# Questions and Answers on a Nanobody Facing a SixA-Family Phosphatase

The surface in question is a patch of loops, with neighbouring strand and helix residues. It offers small polar side chains at one edge, a tyrosine and asparagines near the middle, and arginines and histidines in a positively charged pocket. It belongs to a SixA phosphatase family protein from Flavobacterium, possibly one domain of it. SixA-type enzymes remove phosphate from histidine residues on signalling proteins. The binder is a nanobody, a single antibody domain that reaches its target mainly through three loops, CDR1, CDR2 and CDR3.

Target sequence: MKINMFVILTIVLFGCSSSDEPKPVKTVIYLIRHAEKADSSANPNLSAAGLQRANNWAIILQDVTFSSFYSTNYNRTLQTIEPTANSNDKEVELYNPANFSLEDVIAAHSGTNVMIVGHSNTIPQLINTYLGSNIYPEMAETEFGNLYKITIVDGVVSHEMTVHN
Starting nanobody, the first template: QVQLQESGGGLVQAGGSLRLSCAASGSLSDYSLTGWYRQAPGKEREFVAAIDLIGELNYADSVKGRFTISRDNAKNTVYLQMNSLKPEDTAVYYCAVDSMLVPRVYYWGQGTQVTVSS

Backbone model:
């Protein structure tokens, strides 16, 4: 009775990981509409409810460290971003919606978090232009609580919208 | 600096209509607000109507439902359609624009007289 013993040579290949692969670069853009207006004047301030919402945005975003803040040149947008900008000790940069793009913002602020305040039509349009499709509709007149978040990790884009009322 | 030229003022009877025009020497898309203000004799200049870059319209309560602001960006012109005019609407009407990238720098036209007779 001959027992043929097959010696299975298990080659355990330990991968020498000497990779100097760069750490993932994460860029996050936070976009909101201005809060509630006080009146129908030429350049209305925020209402009491709008000021409360602006302060609540600072609380909601308190765990985010922002490198940059962008707003249009209206009292309603500036007063919305101000509590969050102040908690980060940052000044607000003014932009013209007609020549502003997320592609440029992301390129200028790679690896950081950015906050942008705009309007019920311009915020969805800015995002949709960057995404290359009509994902987000124009906000209704009463929608003030939408938080849009665009995340870029090593060039891979994800996006979401959450409601905070 | 942008130059603003108002036209279309004049004398009109109560209940009548006028259309004011404001021609800008440069692109209105460079300004955050474009609007109309008025000043009656012995009174402070007051807001009438404004249109912002995003197309939002704002009106003083005293003119709401009677006046309509509009903009033609191709002509760099803003309009004020004034309907159901009252003697209280008698004033010099000024066109104004607000800066886009520097807070609260306004540029004014020379004004056009509107007189509403009873």
């Amino acid at each position: 009775m001959k027992i043929n013993m097959f010696v299975i040579l298990t080659i355990v290949l330990f991968g020498c990981s000497s990779s100097d692969e760069p750490k993932p670069v994460k860029t996050v853009i936070y976009l909101i509409r201005h809060a509630e207006k006080a009146d129908s004047s030429a350049n209305p301030n925020l209402s009491a409810a709008g000021l409360q919402r602006a302060n609540n945005w600072a609380i909601i975003l308190q765990d985010v460290t922002f490198s940059s803040f962008y707003s249009t040149n209206y009292n309603r947008t500036l007063q919305t971003i101000e509590p969050t900008a102040n908690s980060n000790d940052k000044e607000v940069e003014l932009y013209n919606p007609a020549n502003f793009s997320l592609e440029d913002v992301i390129a200028a602020h790679s690896g950081t978090n950015v906050m942008i305040v705009g309007h019920s039509n311009t915020i969805p349009q800015l995002i949709n232009t960057y995404l290359g499709s009509n994902i987000y509709p124009e906000m209704a007149e009463t929608e003030f609580g939408n938080l849009y978040k665009i995340t870029i990790v090593d060039g891979v884009v994800s996006h979401e919208m959450t409601v905070h009322n | 600096q942008v130059q603003l030229q108002e036209s279309g003022g004049g004398l009109v009877q109560a209940g009548g209509s006028l259309r004011l025009s404001c021609a800008a020497s440069g692109s209105l898309s460079d300004y955050s607000l474009t609007g109309w203000y008025r000043q009656a004799p012995g009174k402070e200049r007051e807001f009438v109507a404004a249109i912002d870059l995003i197309g939002e319209l704002n009106y003083a309560d005293s003119v709401k439902g009677r006046f309509t602001i509009s903009r033609d960006n191709a002509k760099n012109t803003v309009y004020l359609q004034m309907n159901s005019l009252k003697p209280e609407d008698t004033a010099v009407y000024y066109c104004a624009v607000d800066s886009m990238l520097v807070p609260r720098v306004y540029y004014w036209g020379q004004g056009t007289q509107v007189t509403v007779s009873s």

Residues are numbered sequentially along each chain. In the starting model, CDR1 places S32 and L33 against the target's Y74. In CDR2, D52 pairs with the target's R76, E56 with its K37 and R76, L53 meets Y74 and P97, and I54 rests on H119. In CDR3, S99 to R104 line up along the target's N73 and L94 to N96. All structures and verdicts below are computed; none has been tested in the lab. Each design is compared with the template, the best design so far.

1. Take D52G/R104Q. D52, in CDR2, packs against the target's Y74 and forms a salt bridge with its R76; R104, in CDR3, hydrogen-bonds to N73 and N75. Is the D52G/R104Q variant a weaker or stronger partner for the target? Weaker, it appears, and by a wide predicted margin, so the template stays. The model finds no reliable placement for the new residues. Glycine has no charge to offer R76, which probably hurts, though the two changes are not separated.

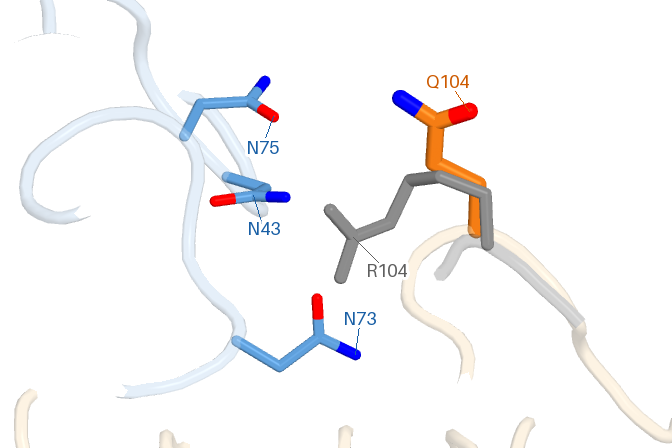
R104Q near the target's N43, N73 and N75 (blue), with the old side chain in gray and the new one in orange, laid onto the earlier design's pose. Dashes in these pictures mark polar contacts in a single prediction; the discussion ignores those that don't recur across predictions.

2. Now consider L53I/N58S, both in CDR2. L53 packs on the target's P97 and its backbone bonds to Y74; N58 rests on S40 and S41. Can you please tell me, is this variant better, worse, or the same as the template for binding the target? About the same, by prediction, and the template is kept. I53 keeps the backbone bond but loses P97, while the S58 side chain hydrogen-bonds to the backbone of S40 and S41. These modest losses and gains may roughly cancel.

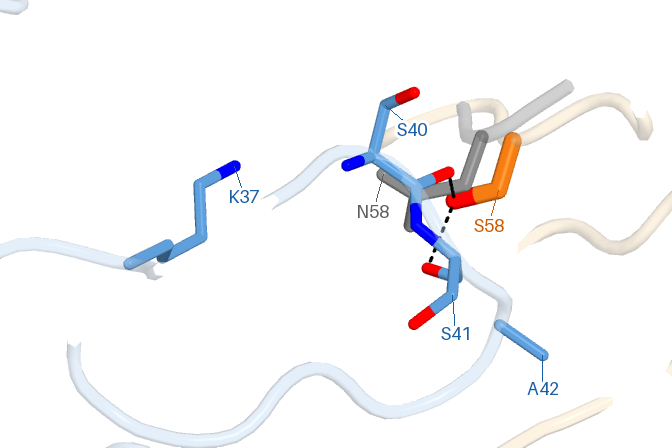
N58S beside the target's K37, S40, S41 and A42.

3. The next design is S32G/D52G. S32, in CDR1, packs on the target's Y74 and bonds to it through its backbone; D52 packs on Y74 too and pairs with R76. If we swap in both glycines, does the binder hold onto the target any differently? Yes, it is predicted to lose hold badly, and the template does not move. No dependable pose emerges. Two side chains that meet Y74 are gone, and so is the charge facing R76; that loss of contact is a likely cause, whichever change matters more.

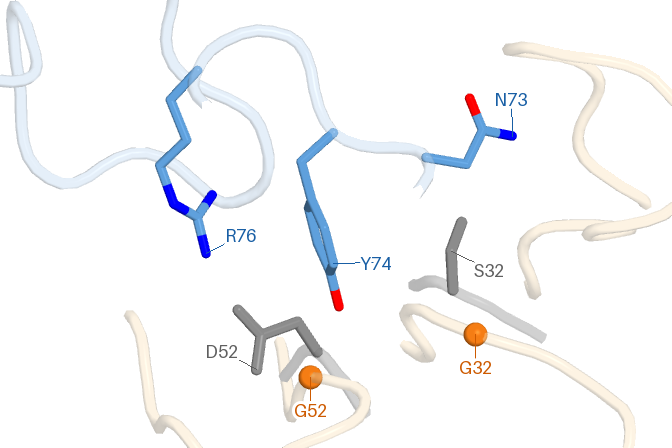
S32G and D52G near the target's N73, Y74 and R76.

4. Four changes come together in L33Y/D52V/L53V/N58Y. L33 touches the target's N43 and Y74, D52 pairs with R76, L53 meets Y74 and P97, and N58 lies on S40 and S41. I would like to ask, if you don't mind, whether this set is bad news for the binding of the binder. Yes, it is bad news, with a large predicted loss; the template remains. The model cannot settle the new side chains. Valine cannot replace aspartate's charge, and the two added tyrosines may be too bulky, but the set cannot be untangled.

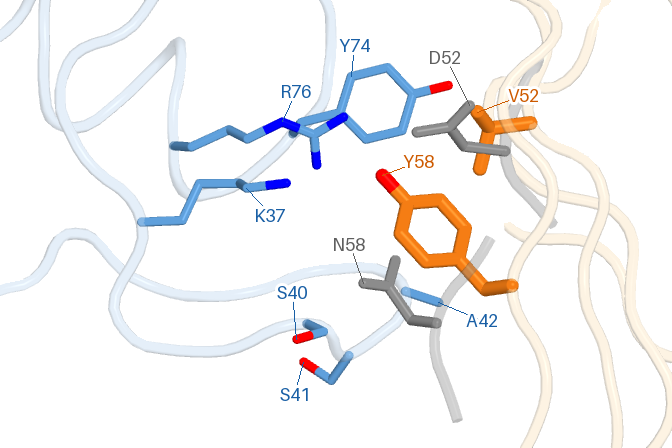
D52V and N58Y near the target's K37, S40, S41, A42, Y74 and R76.

5. Here the design is S32L/D52I/I54Q/R104T. S32 and D52 touch the target's Y74, D52 also pairs with R76, I54 rests on H119, and R104 bonds to N73 and N75. I would appreciate it if you could let me know whether this substitution tends to improve or spoil binding to the target. It tends to spoil it, severely by prediction, so the template is unchanged. With no trustworthy pose, new contacts cannot be read. Once again an uncharged residue replaces D52, a plausible but unisolated cause.

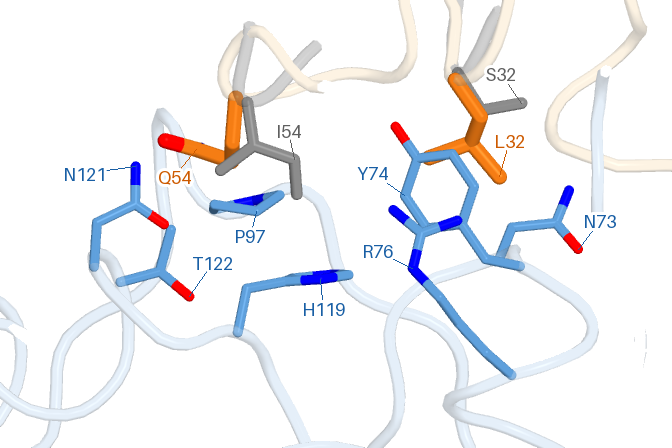
S32L and I54Q near the target's N73, Y74, R76, P97, H119, N121 and T122, laid onto the earlier design's pose.

6. Consider I54E/N58S. I54 packs on the target's H119, and N58 on its S40 and S41. If you have time, could you check for me whether I54E/N58S gives the target a stronger partner than the template? Yes, a stronger partner is predicted, and this design becomes the template. E54 now forms salt bridges with R33 and R76 and hydrogen bonds with H34, H119 and S120. S58 packs on S41 and A42. A negative charge between two arginines is the likely gain, especially as N58S made little difference alongside L53I, though it was never tried alone.

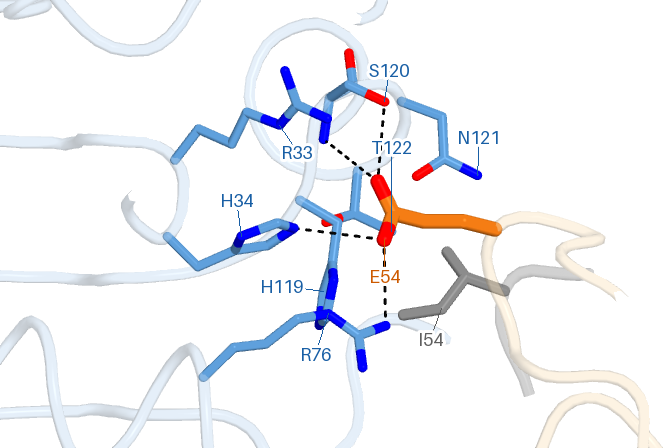
I54E among the target's R33, H34, R76, H119, S120, N121 and T122.

7. On the new template, try A50P/E56D in CDR2. A50 only grazes the target's A42, and E56 no longer pairs with K37 or R76 but sits near E141, which has the same charge. Is the A50P/E56D variant a weaker or stronger partner for the target? Weaker, it appears, with a large predicted drop; the template stands. No pose can be trusted. The slight contacts lost do not explain so large a fall. Proline's rigidity may disturb the loop, but that is only a guess.

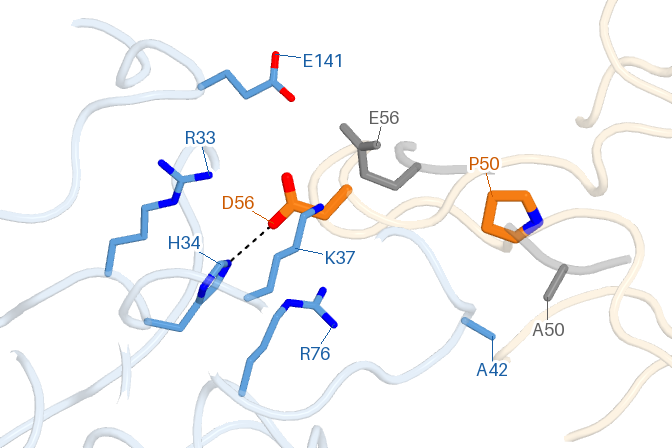
A50P and E56D near the target's R33, H34, K37, A42, R76 and E141.

8. Next comes L33N/L53I/L57T/P103V. L33 packs on the target's A42 and Y74; L53 meets Y74, P97, H119 and N121; L57 just reaches S40; P103 packs on L94. Can you please tell me, is this variant better, worse, or the same as the template for binding the target? Better, by prediction, and it becomes the template. The N33 side chain hydrogen-bonds to the backbone of A42, I53 keeps its contacts and adds T122, T57 has no lasting contact, and V103 touches N73 and L94 only lightly. The polar N33 may help, but the credit cannot be divided.

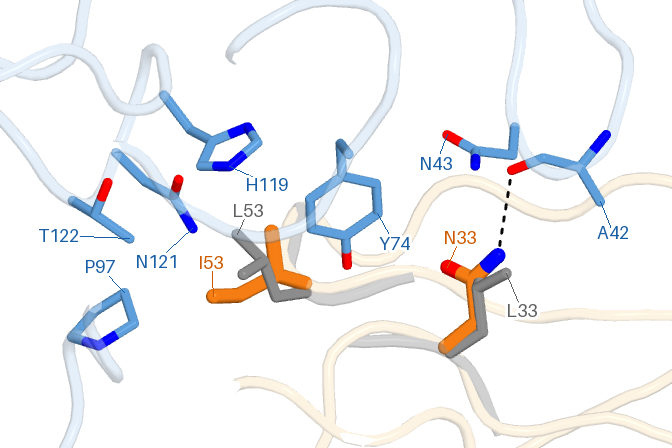
L33N and L53I near the target's A42, N43, Y74, P97, H119, N121 and T122.

9. Two acids arrive in N33D/V102E. N33 bonds to the backbone of the target's A42, and V102, in CDR3, bonds to N73 through its own backbone. If we swap in the N33D/V102E variant, does the binder hold onto the target any differently? Yes, it is predicted to lose hold, though less drastically than in the worst cases, and the template is kept. D33 turns to Y74, and E102 merely brushes N73 and L94. Losing both earlier hydrogen bonds may cost more than the new one at Y74 returns.

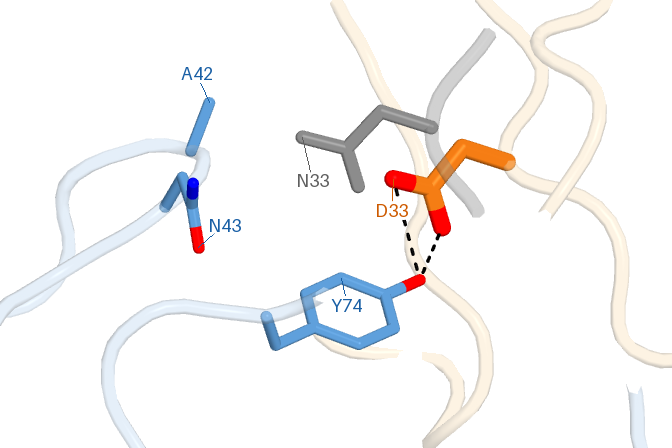
N33D near the target's A42, N43 and Y74.

10. The design S32R/E54L changes CDR1 and CDR2. S32 meets the target's Y74, while E54 pairs with R33 and R76 and also touches H119 and S120. I would like to ask, if you don't mind, whether S32R/E54L is bad news for the binding of the binder. Yes, very bad news, the prediction says, and the template holds its place. R32 packs on N73 and Y74, and L54 on Y74 and H119. E56 regains a salt bridge with R76, but leucine cannot replace E54's charge, which probably matters more.

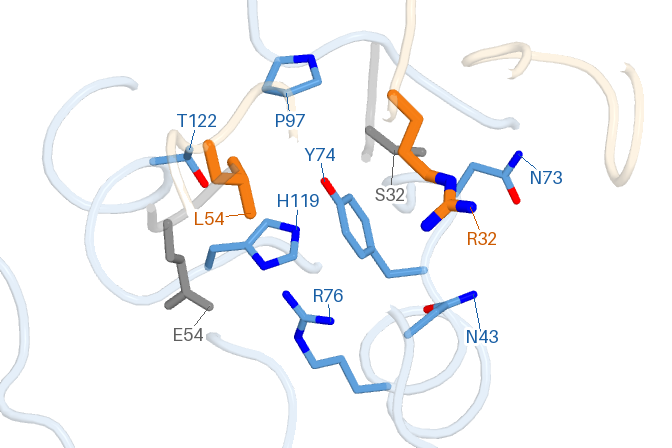
S32R and E54L near the target's N43, N73, Y74, R76, P97, H119 and T122.

11. Larger and smaller side chains meet in D52W/L101V. D52 packs on the target's Y74 and pairs with R76; L101, in CDR3, packs on L94 and Y95. I would appreciate it if you could let me know whether the D52W/L101V substitution tends to improve or spoil binding to the target. It tends to spoil it, with a large predicted loss, and the template carries on. The pose is too uncertain to read. Tryptophan is bulky and uncharged, so it probably cannot do aspartate's work beside R76, although L101V may contribute.

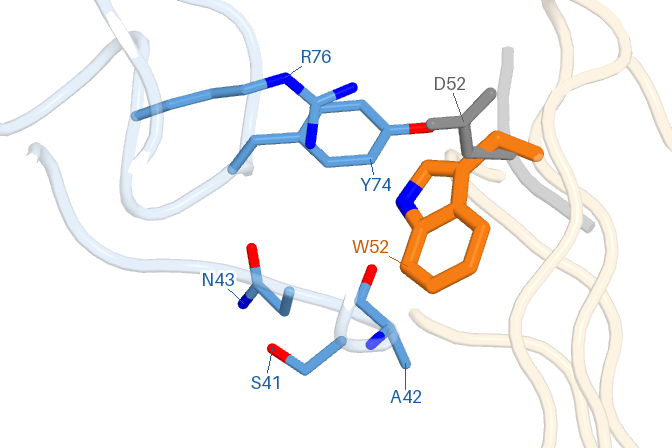
D52W near the target's S41, A42, N43, Y74 and R76, laid onto the earlier design's pose.

12. Consider I53G/E54P/S58G/V103I. I53 spans the target's Y74, P97, H119, N121 and T122; E54 pairs with R33 and R76; S58 packs on S41; V103 lightly touches N73 and L94. If you have time, could you check for me whether this set gives the target a stronger partner than the template? No, a far weaker one is predicted, and the template is retained. No contact can be assigned with confidence. Losing E54's charge is one likely cause among four changes.

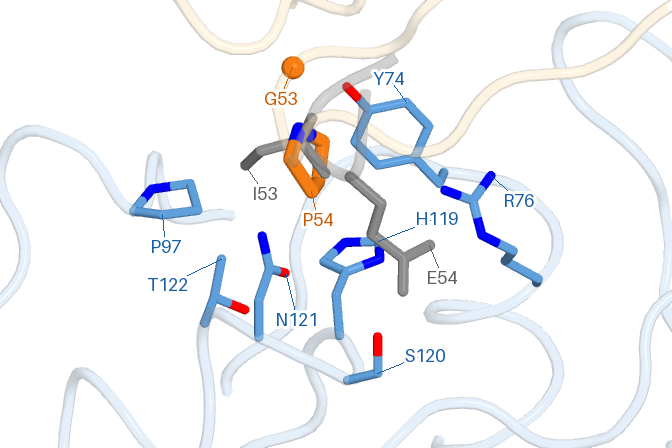
I53G and E54P near the target's Y74, R76, P97, H119, S120, N121 and T122.

13. The design E54L/L101W puts leucine at 54 again, now with tryptophan in CDR3. E54 pairs with the target's R33 and R76, and L101 packs on L94 and Y95. Is the E54L/L101W variant a weaker or stronger partner for the target? Weaker, it appears, by a large predicted margin; the template persists. L54 keeps only H119, while W101 holds L94 and Y95 and adds N96. The extra aromatic contact probably cannot make up for the lost salt bridges.

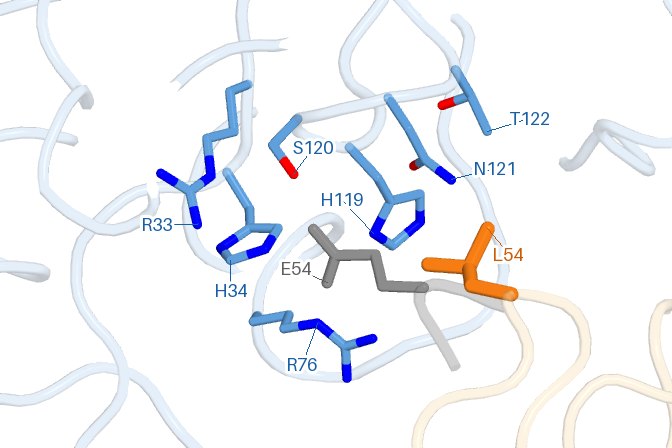
E54L near the target's R33, H34, R76, H119, S120, N121 and T122.

14. Now S29L/S32G/I53T/L101F. S29 lightly touches the target's N96 and A98, S32 meets Y74, I53 spans Y74, P97, H119, N121 and T122, and L101 packs on L94 and Y95. Can you please tell me, is this variant better, worse, or the same as the template for binding the target? Much worse, by prediction, and the template is not replaced. The new arrangement cannot be resolved. Threonine is less greasy than isoleucine, which may weaken the CDR2 packing, but any of the four could be to blame.

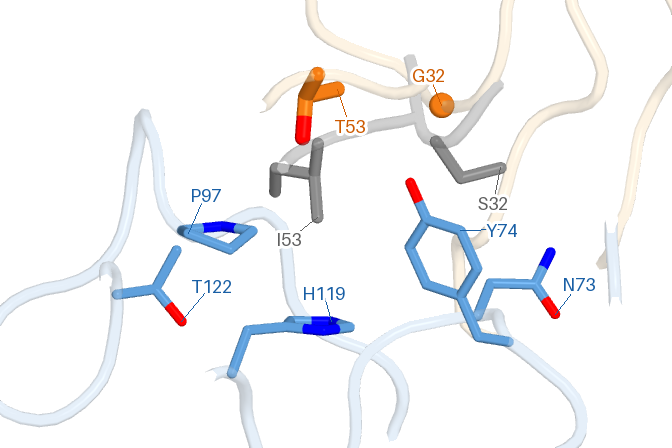
S32G and I53T near the target's N73, Y74, P97, H119 and T122, laid onto the earlier design's pose.

15. Two CDR3 changes make up V102T/R104N. V102 bonds through its backbone to the target's N73; R104, in this template, has no lasting contact. If we swap in the V102T/R104N variant, does the binder hold onto the target any differently? Yes, it is predicted to hold on better, and it becomes the template. T102 keeps the backbone bond, and N104 still touches nothing steadily. The contacts do not explain the gain, nor show which change brings it.

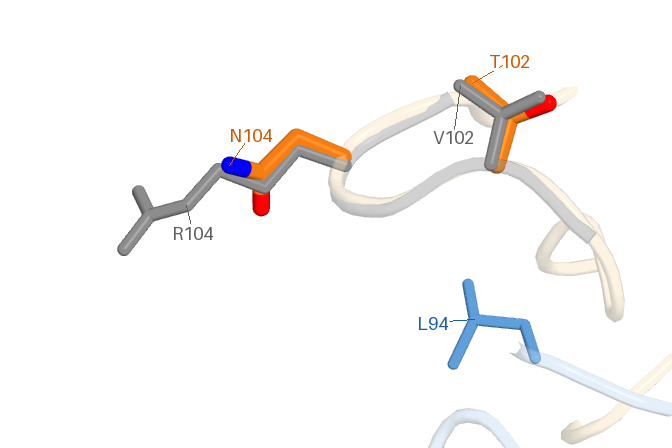
V102T and R104N near the target's L94.

16. Aromatic residues enter in E54Y/M100W. E54 pairs with the target's R33 and R76 and bonds to H34 and S120; M100, in CDR3, packs on N96 and P97. I would like to ask, if you don't mind, whether E54Y/M100W is bad news for the binding of the binder. Yes, it is bad news, with a large predicted loss, and the template is untouched. No convincing pose appears. Tyrosine is polar but normally uncharged, so it probably cannot replace glutamate between the arginines; the effect of M100W remains unknown.

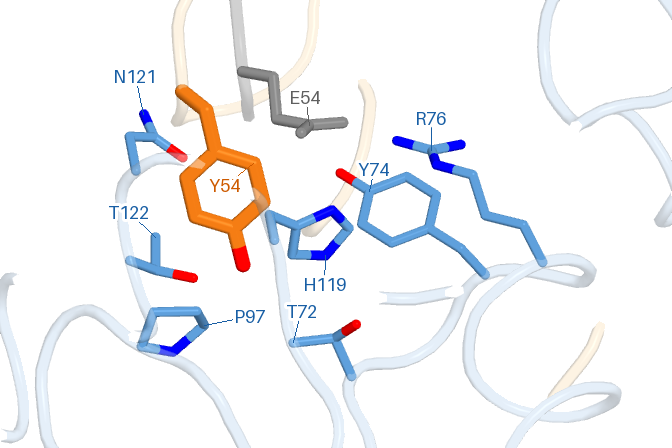
E54Y near the target's T72, Y74, R76, P97, H119, N121 and T122.

17. Finally, D30N/S32N/E54I/V105L. D30 hydrogen-bonds to the target's N96, S32 meets Y74, E54 pairs with R33 and R76, and V105 touches nothing steadily. I would appreciate it if you could let me know whether this substitution tends to improve or spoil binding to the target. It tends to spoil it, by a large predicted margin, and the template stays. N30 keeps N96, N32 gains a side-chain bond to the backbone of N73, and I54 packs on H119 and N121. Those contacts do not rescue the design, probably because E54's charge is gone.

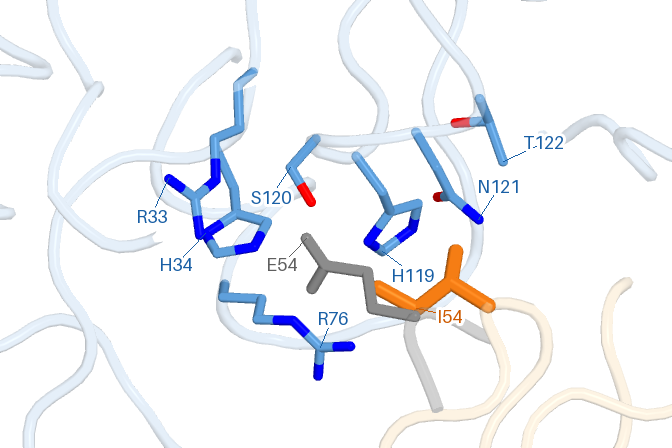
E54I near the target's R33, H34, R76, H119, S120, N121 and T122.

The best design overall is therefore V102T/R104N on its template. It differs from the start by L33N, L53I, I54E, L57T, N58S, V102T, P103V and R104N, and is predicted to be a far stronger partner than the starting nanobody.

Final design: QVQLQESGGGLVQAGGSLRLSCAASGSLSDYSNTGWYRQAPGKEREFVAAIDIEGETSYADSVKGRFTISRDNAKNTVYLQMNSLKPEDTAVYYCAVDSMLTVNVYYWGQGTQVTVSS

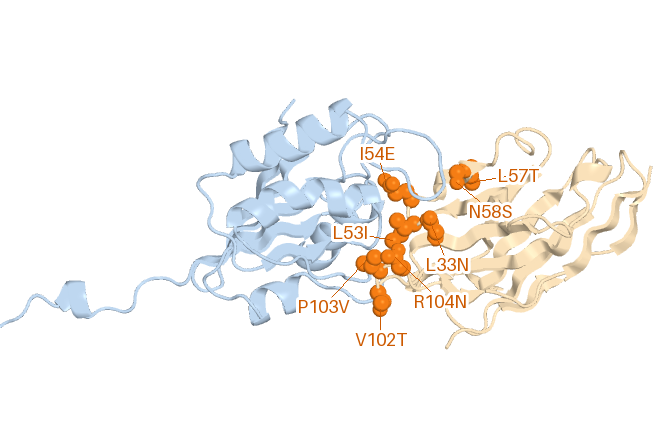
The whole final complex, with the target in pale blue, the binder in pale orange, and the side chains that differ from the start as orange spheres.

What does this target want from a binder? Above all, the predictions favor negative charge in CDR2, facing the target's arginines. At 54, glutamate reaches R33 and R76, and every design that replaces it with leucine, isoleucine, proline or tyrosine falls far behind. At 52, aspartate pairs with R76, and glycine, valine, isoleucine and tryptophan all appear in designs that fail badly. Each of those designs carries other changes too, so the pattern is strong but not proof.

Around this charged centre, the predictions favor a branched, greasy side chain at 53, where isoleucine lies across Y74, P97 and H119, and a small polar one at 58, where serine suits S41. At 33, asparagine fits beside A42, while aspartate appears in a weaker design. Serine at 32 keeps its place beside Y74; glycine, leucine, arginine and asparagine there all occur in losing sets. In CDR3, M100 and L101 supply greasy contact along L94 to P97, and larger aromatics there have not helped in the combinations tried. Threonine at 102 keeps the backbone bond to N73, which glutamate loses.

What should be avoided? Chiefly, giving up the acids at 52 and 54 in exchange for greasy or aromatic bulk. Proline at 50 is also a risk, though it was tried only alongside E56D.